Interviewer: The target is a Mov34/MPN/PAD-1 family protein from Cohnella.

Its sequence is: MTAIRQANMSEAAREKLIRDCLARAPYETCGILLGTIENDRLYADEHRLVRNASAEPFATFRFDPADWVRVYYDAQKNQRSIVGIFHSHPQGSPTPSALDRAGWDGWATYWIVSLADGHANVHVFGRTPWNEWTKIATNPKPR

The starting minibinder is: LFFFFFFFSFLSKSERKKDKKFLKDFLYEIKNQKETAKEFKKILKEAEKDDDDDDDDKEEKKEYREFLKSLLKTRYGGLDQEEEEIEKLLNQ

Designer: All structures and changes in binding here come from prediction, not from measurement.

Interviewer: What does R65I do in the binder's third helix?

Designer: It ranks higher and becomes the reference, the design we build on and compare against. Neither side chain keeps a steady hold on the target, so no direct contact explains the gain. The binder does shift: its E29 gains a salt bridge to target R127 and its I43 meets target P65, while its F3, F10 and D25 lose contacts.

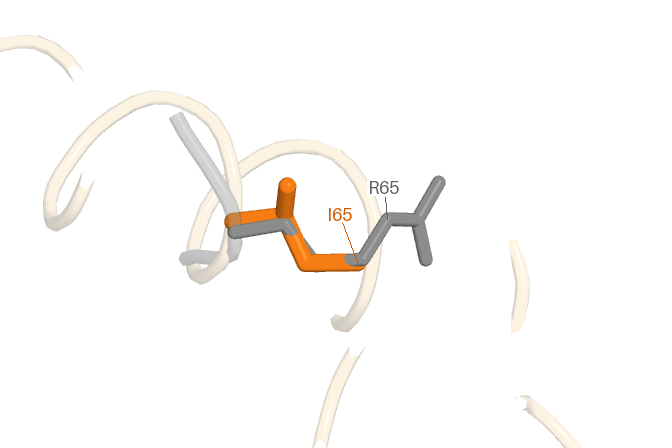
R65I is shown with the old side chain gray and the new one orange; target residues, blue in close-ups, are too distant to appear. Dashes in these pictures mark polar contacts in a single prediction; the discussion ignores those that don't recur across predictions.

Interviewer: And E29Q/E63D/Y64M, across the second and third helices?

Designer: This variant scores above the reference and takes its place. Binder Q29 rests against target D105, where the glutamate met W104 and paired with R127. The shorter D63 trades a salt bridge to target K77 for contact with Y73, and M64 covers target V69 and Y73 as the tyrosine did. No single replacement can take the credit.

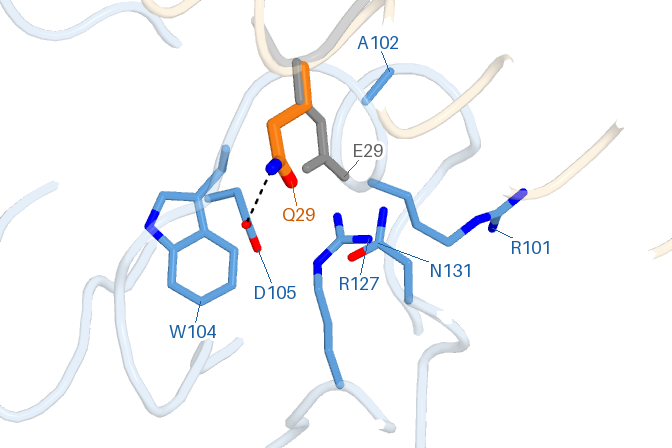
E29Q is shown among target R101, A102, W104, D105, R127 and N131.

Interviewer: How does L68F fare in the third helix?

Designer: It ranks far lower, so leucine stays. Binder L68 sits against target V69, and with phenylalanine the binder cannot be placed reliably. The ring may be too bulky for that space.

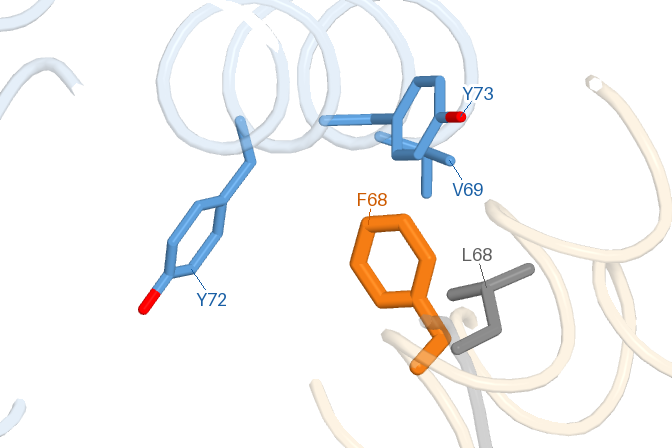
L68F appears beside target V69, Y72 and Y73.

Interviewer: What about F7M in the first helix?

Designer: It is predicted to be tolerated, with no gain, and is not kept. The phenylalanine has no lasting target contact, and methionine only grazes target P129 and W130.

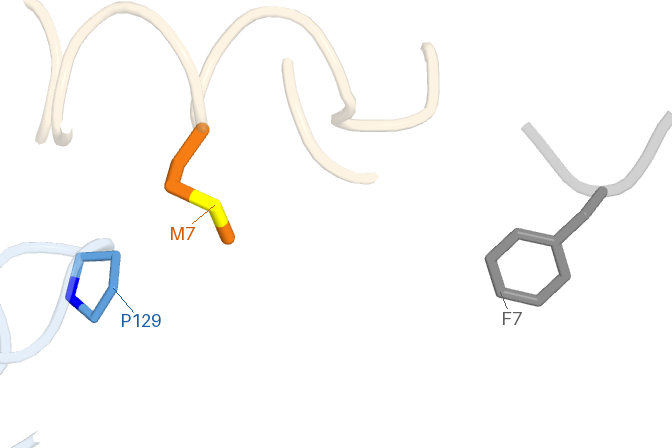
F7M is shown near target P129, with the old binder laid onto the new pose.

Interviewer: What comes of D19R/D25E/L71V?

Designer: Together they are expected to help, and they carry forward. In the binder's second helix, position 19 loses a faint touch on target W130, while the longer E25 brushes target R101 as well as N131. In the third, V71 keeps the leucine's contact with target Y72. Binder Q33 also gains a hydrogen bond to target D105, though the contributions cannot be separated.

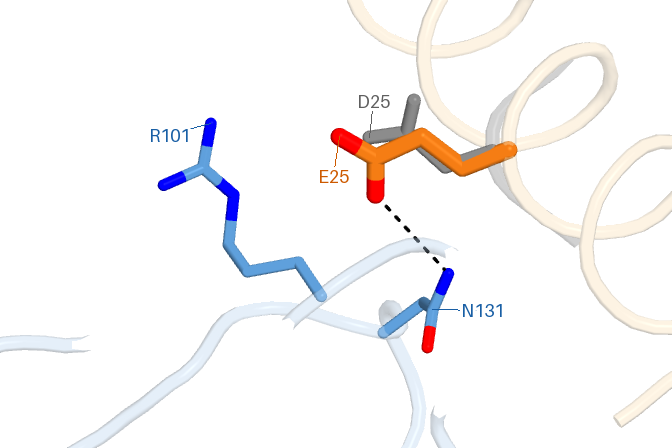
D25E appears with target R101 and N131.

Interviewer: And K45A in the second helix?

Designer: It scores level with the reference, which stays unchanged. Neither lysine nor alanine engages the target steadily here.

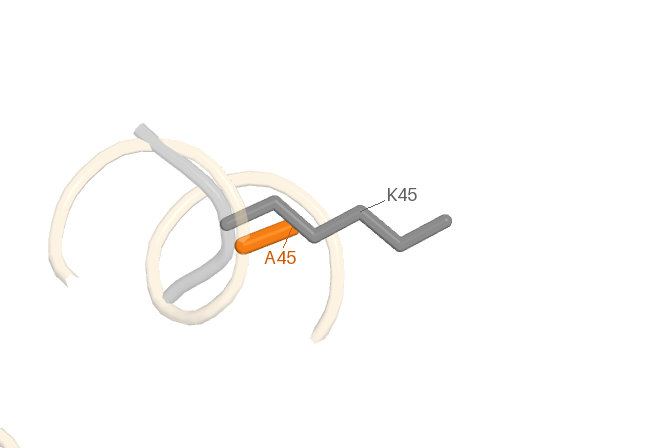
K45A is shown with no target residue near enough to draw.

Interviewer: How about L68H/R75K/Y76F in the third helix?

Designer: That is predicted to be very damaging and is dropped. In the reference, binder L68 meets target V69, R75 lies against target W107 and hydrogen-bonds to Y72 and the D105 backbone, and binder Y76 also hydrogen-bonds to D105. The variant has no dependable pose. It makes a hydrophobic contact more polar and removes both the guanidinium and the hydroxyl, any of which could matter.

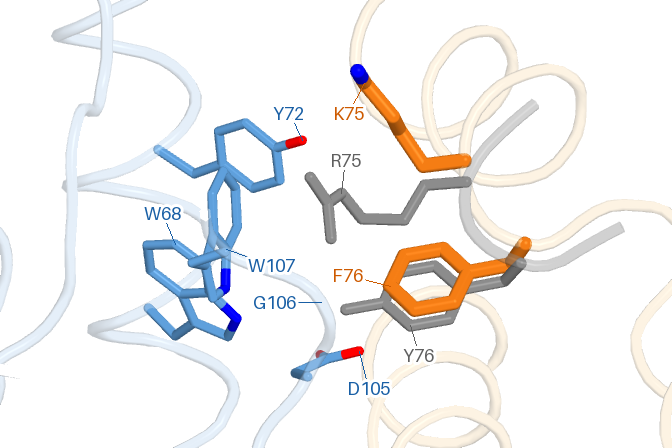
R75K/Y76F is shown with target W68, Y72, D105 and W107, the variant laid onto the earlier pose.

Interviewer: What happens with I43T in the second helix?

Designer: It ranks lower and is set aside. Isoleucine nestles against target P65 and A66, whereas threonine only skims V69, and the binder shifts. A small side chain bearing a hydroxyl probably suits this nonpolar patch poorly.

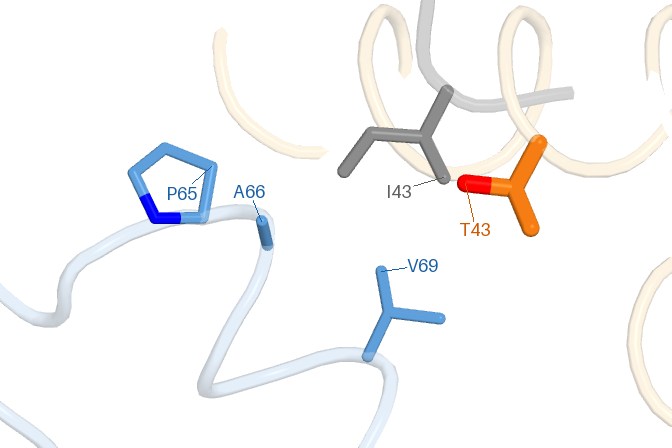
I43T appears beside target P65, A66 and V69.

Interviewer: And R75L on its own?

Designer: It scores far below the reference, so arginine remains. Leucine touches target Y72 but loses the contact with W107 and the hydrogen bonds to Y72 and the D105 backbone. Neighbouring binder Y76 lets go of D105 too. This suggests that hydrophobic bulk cannot stand in for arginine's reach and hydrogen-bond donors.

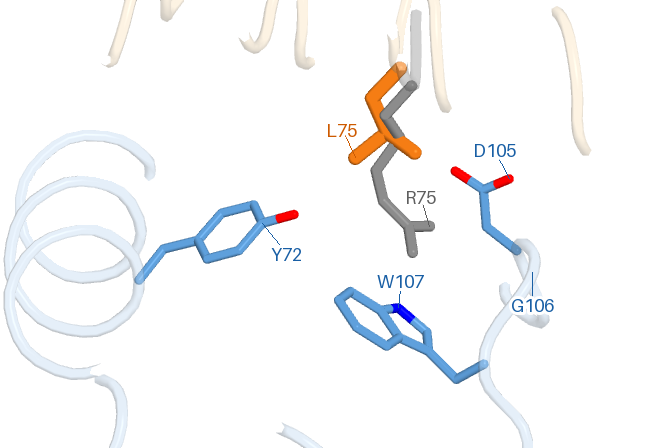
R75L is shown with target Y72, D105, G106 and W107.

Interviewer: Where does K18E/E60Q/M64A land?

Designer: It is expected to hurt greatly and is not adopted. In the reference, binder K18 in the second helix pairs with target E132, and E60 in the third pairs with target K77. Both E60 and M64 lie against target Y73. No trustworthy pose emerges for the variant, so the reversed charge, the neutralized charge and the smaller side chain are all possible causes.

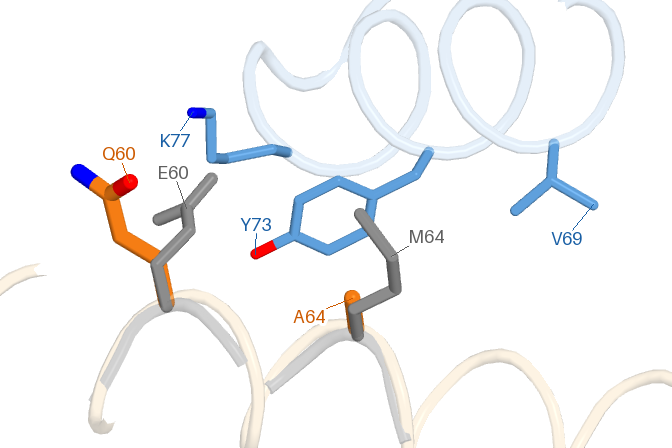
E60Q/M64A appears with target V69, Y73 and K77, the variant laid onto the earlier pose.

Interviewer: What about L1I, at the binder's N-terminus?

Designer: It ranks about the same, and the reference stands. Isoleucine gives up the leucine's contact with target P129, which therefore seems to contribute little.

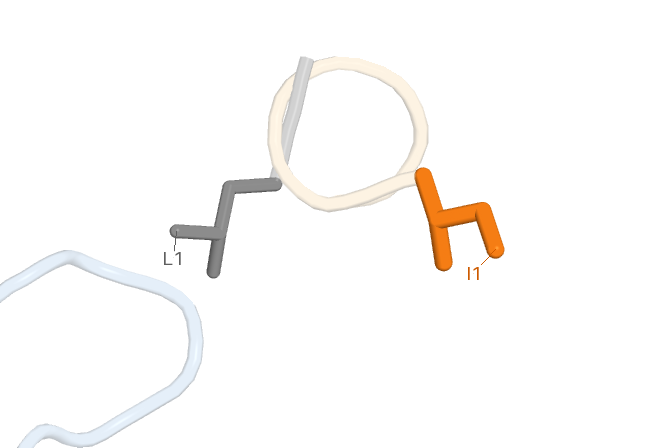
L1I is shown with the old binder laid onto the new pose and no target residue in range.

Interviewer: And F22N in the second helix?

Designer: This replacement is predicted to be advantageous and gives the new reference. Phenylalanine leans on target W130 and E132. Asparagine instead hydrogen-bonds to the W130 backbone and sits against target N131, bonding to it through its own backbone. Binder E25 also settles against target R101. The exposed polar groups along this stretch of the target plausibly favor a small amide over a ring.

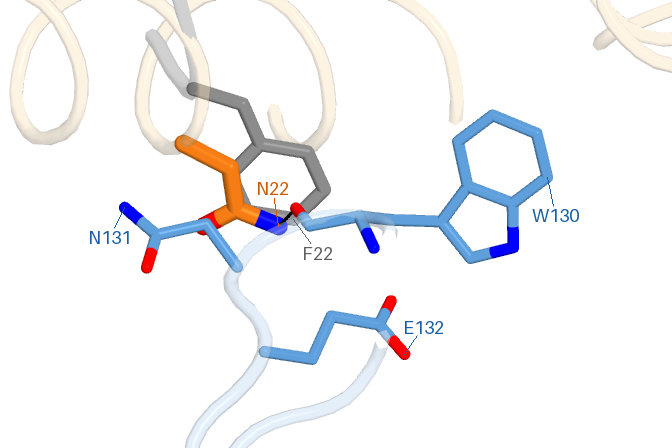
F22N appears beside target W130, N131 and E132.

Interviewer: What does R75N do?

Designer: It scores below the reference and is discarded. Asparagine hydrogen-bonds to target Y72, but lacks arginine's contact with W107 and its bond to the D105 backbone. Polarity alone seems insufficient, perhaps because the side chain is too short to span the site.

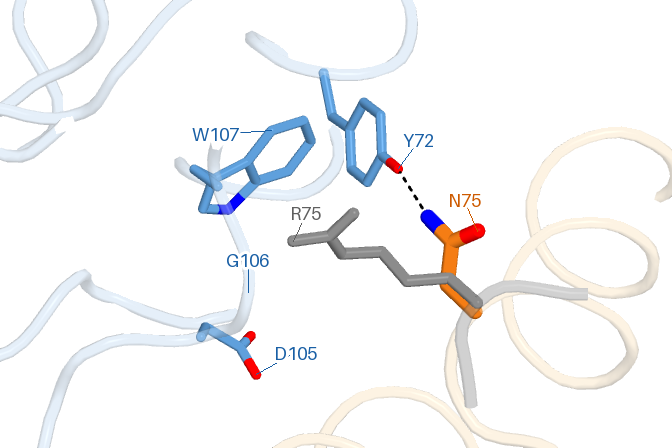
R75N is shown among target Y72, D105, G106 and W107.

Interviewer: How does R19K/M64E/R75H compare?

Designer: It ranks far lower, so none of it is kept. Binder K19 gains a salt bridge to target E132. However, E64 puts a charge against target V69 and Y73, where methionine offered a nonpolar surface, and H75 retains target W107 but loses Y72 and the D105 backbone. Either could outweigh the new pairing, but neither is isolated here.

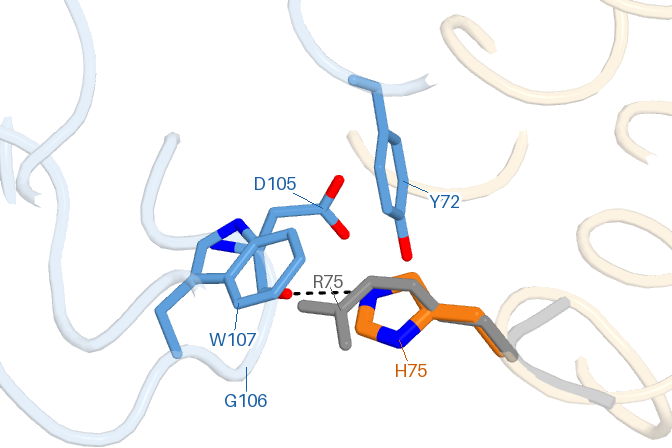
R75H appears with target Y72, D105, G106 and W107.

Interviewer: What does F7M do on this reference?

Designer: The ranking is essentially unchanged, and phenylalanine stays. Neither residue makes a persistent contact with the target.

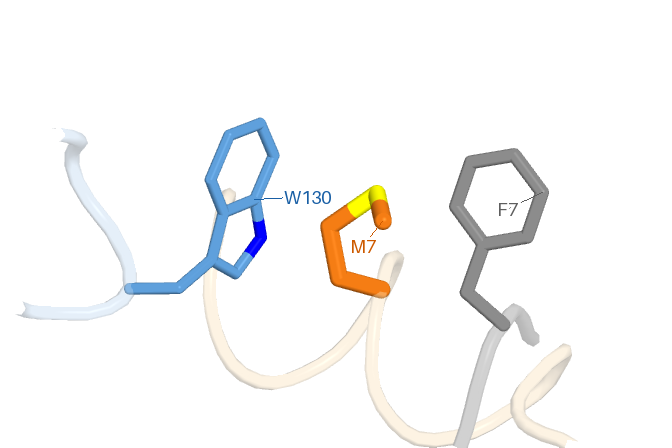
F7M is shown near target W130.

Interviewer: And F26V/Y28A/Q33R/I43V, all in the second helix?

Designer: The set scores above the reference and replaces it. Binder V26 keeps the contact with target N131, and A28 sits against target A102, which the tyrosine only brushed. R33 adds a salt bridge to the glutamine's contact with target D105. V43 covers target V69 as well as P65 and A66. Valine is about the size of threonine, so polarity may have been the trouble with I43T.

Elsewhere, binder E25 gains hydrogen bonds to target N131 and W133, while binder N22 and E60 lose theirs to target N131 and Y73, respectively. The gain belongs to the set as a whole.

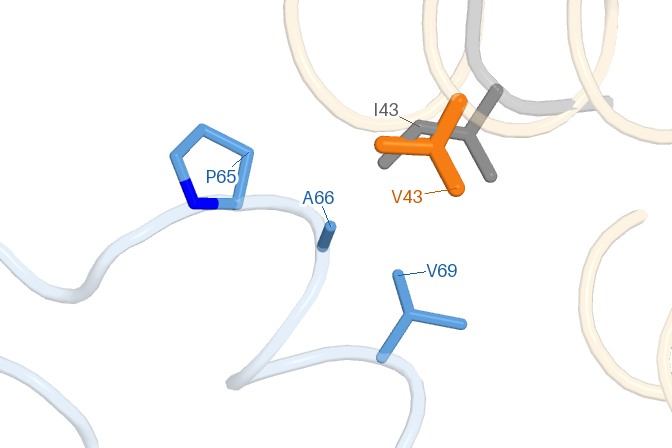
I43V appears with target P65, A66 and V69.

Interviewer: With those in place, how does F7M fare?

Designer: It is predicted to be neutral and is left out. Binder position 7 again has no stable target contact with either side chain.

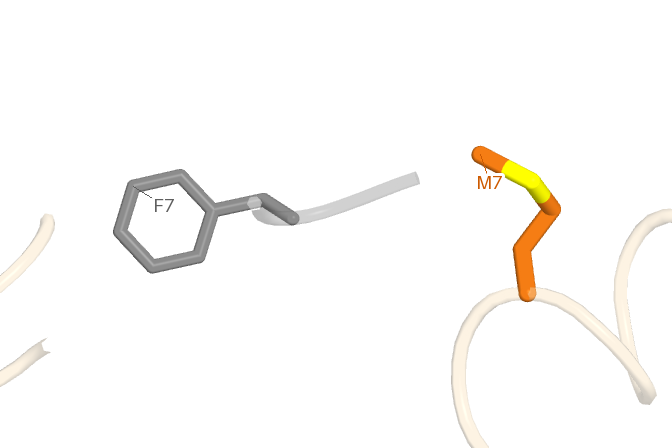
F7M is shown with the old binder laid onto the new pose and no target residue close enough to draw.

Interviewer: What about F67I in the third helix?

Designer: It is expected to hurt, so phenylalanine is retained. Both residues touch target Y72, Y73 and Q76, so the partners alone do not explain it. A flat ring may fit these tyrosines better than a branched chain. The variant also loses the salt bridge from binder E60 to target K77 and the hydrogen bond from binder E25 to target W133.

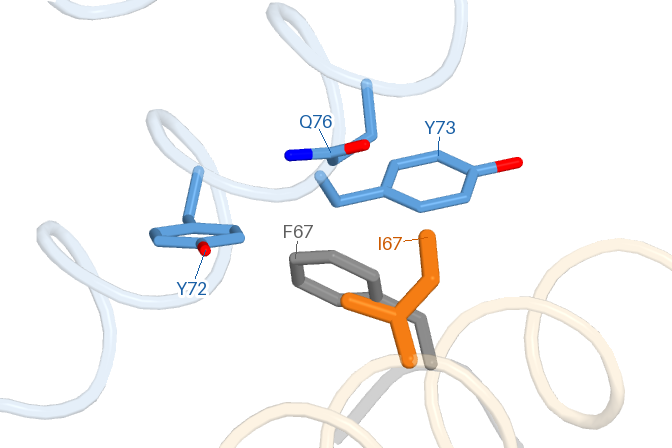
F67I appears beside target Y72, Y73 and Q76.

Interviewer: Which design ranks highest overall?

Designer: The one carrying R65I, E29Q/E63D/Y64M, D19R/D25E/L71V, F22N and F26V/Y28A/Q33R/I43V. It ranks far higher than the start, and its interface is predicted with confidence.

Its sequence is: LFFFFFFFSFLSKSERKKRKKNLKEVLAQIKNRKETAKEFKKVLKEAEKDDDDDDDDKEEKKDMIEFLKSVLKTRYGGLDQEEEEIEKLLNQ

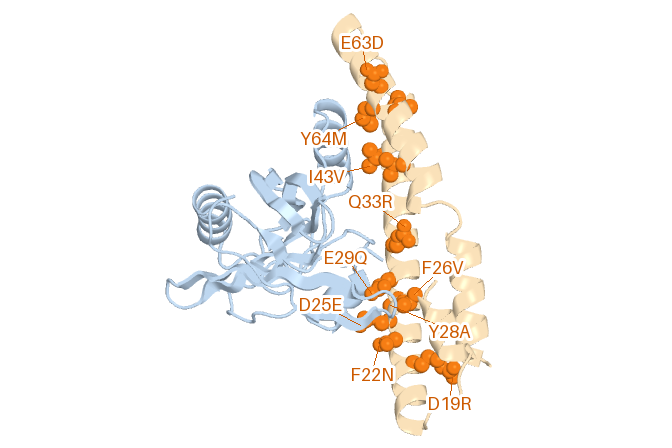
The whole final complex is shown with the target pale blue, the binder pale orange and side chains that differ from the start as orange spheres.

Interviewer: So what does this target want from a binder?

Designer: The predictions favor nonpolar side chains along the target helix bearing P65, V69, Y72 and Y73. Binder F40, V43, M64, F67, L68 and V71 cover it, with E39 and E60 pairing with target R62 and K77 at its edges. Single replacements support a nonpolar residue at 43, phenylalanine over isoleucine at 67, and leucine over phenylalanine at 68.

Around target D105 and W107, they favor long hydrogen-bond donors, most clearly binder R75, accompanied by R33 and Y76. Near target R101, W130 and N131, they favor polar side chains: asparagine at binder position 22, along with E25 and Q29, whose support comes only from combined replacements.

They argue against shortening binder R75, enlarging L68 or making position 43 polar, and less certainly against alanine or a negative charge at 64. The replacements at binder positions 1, 7 and 45 make little predicted difference.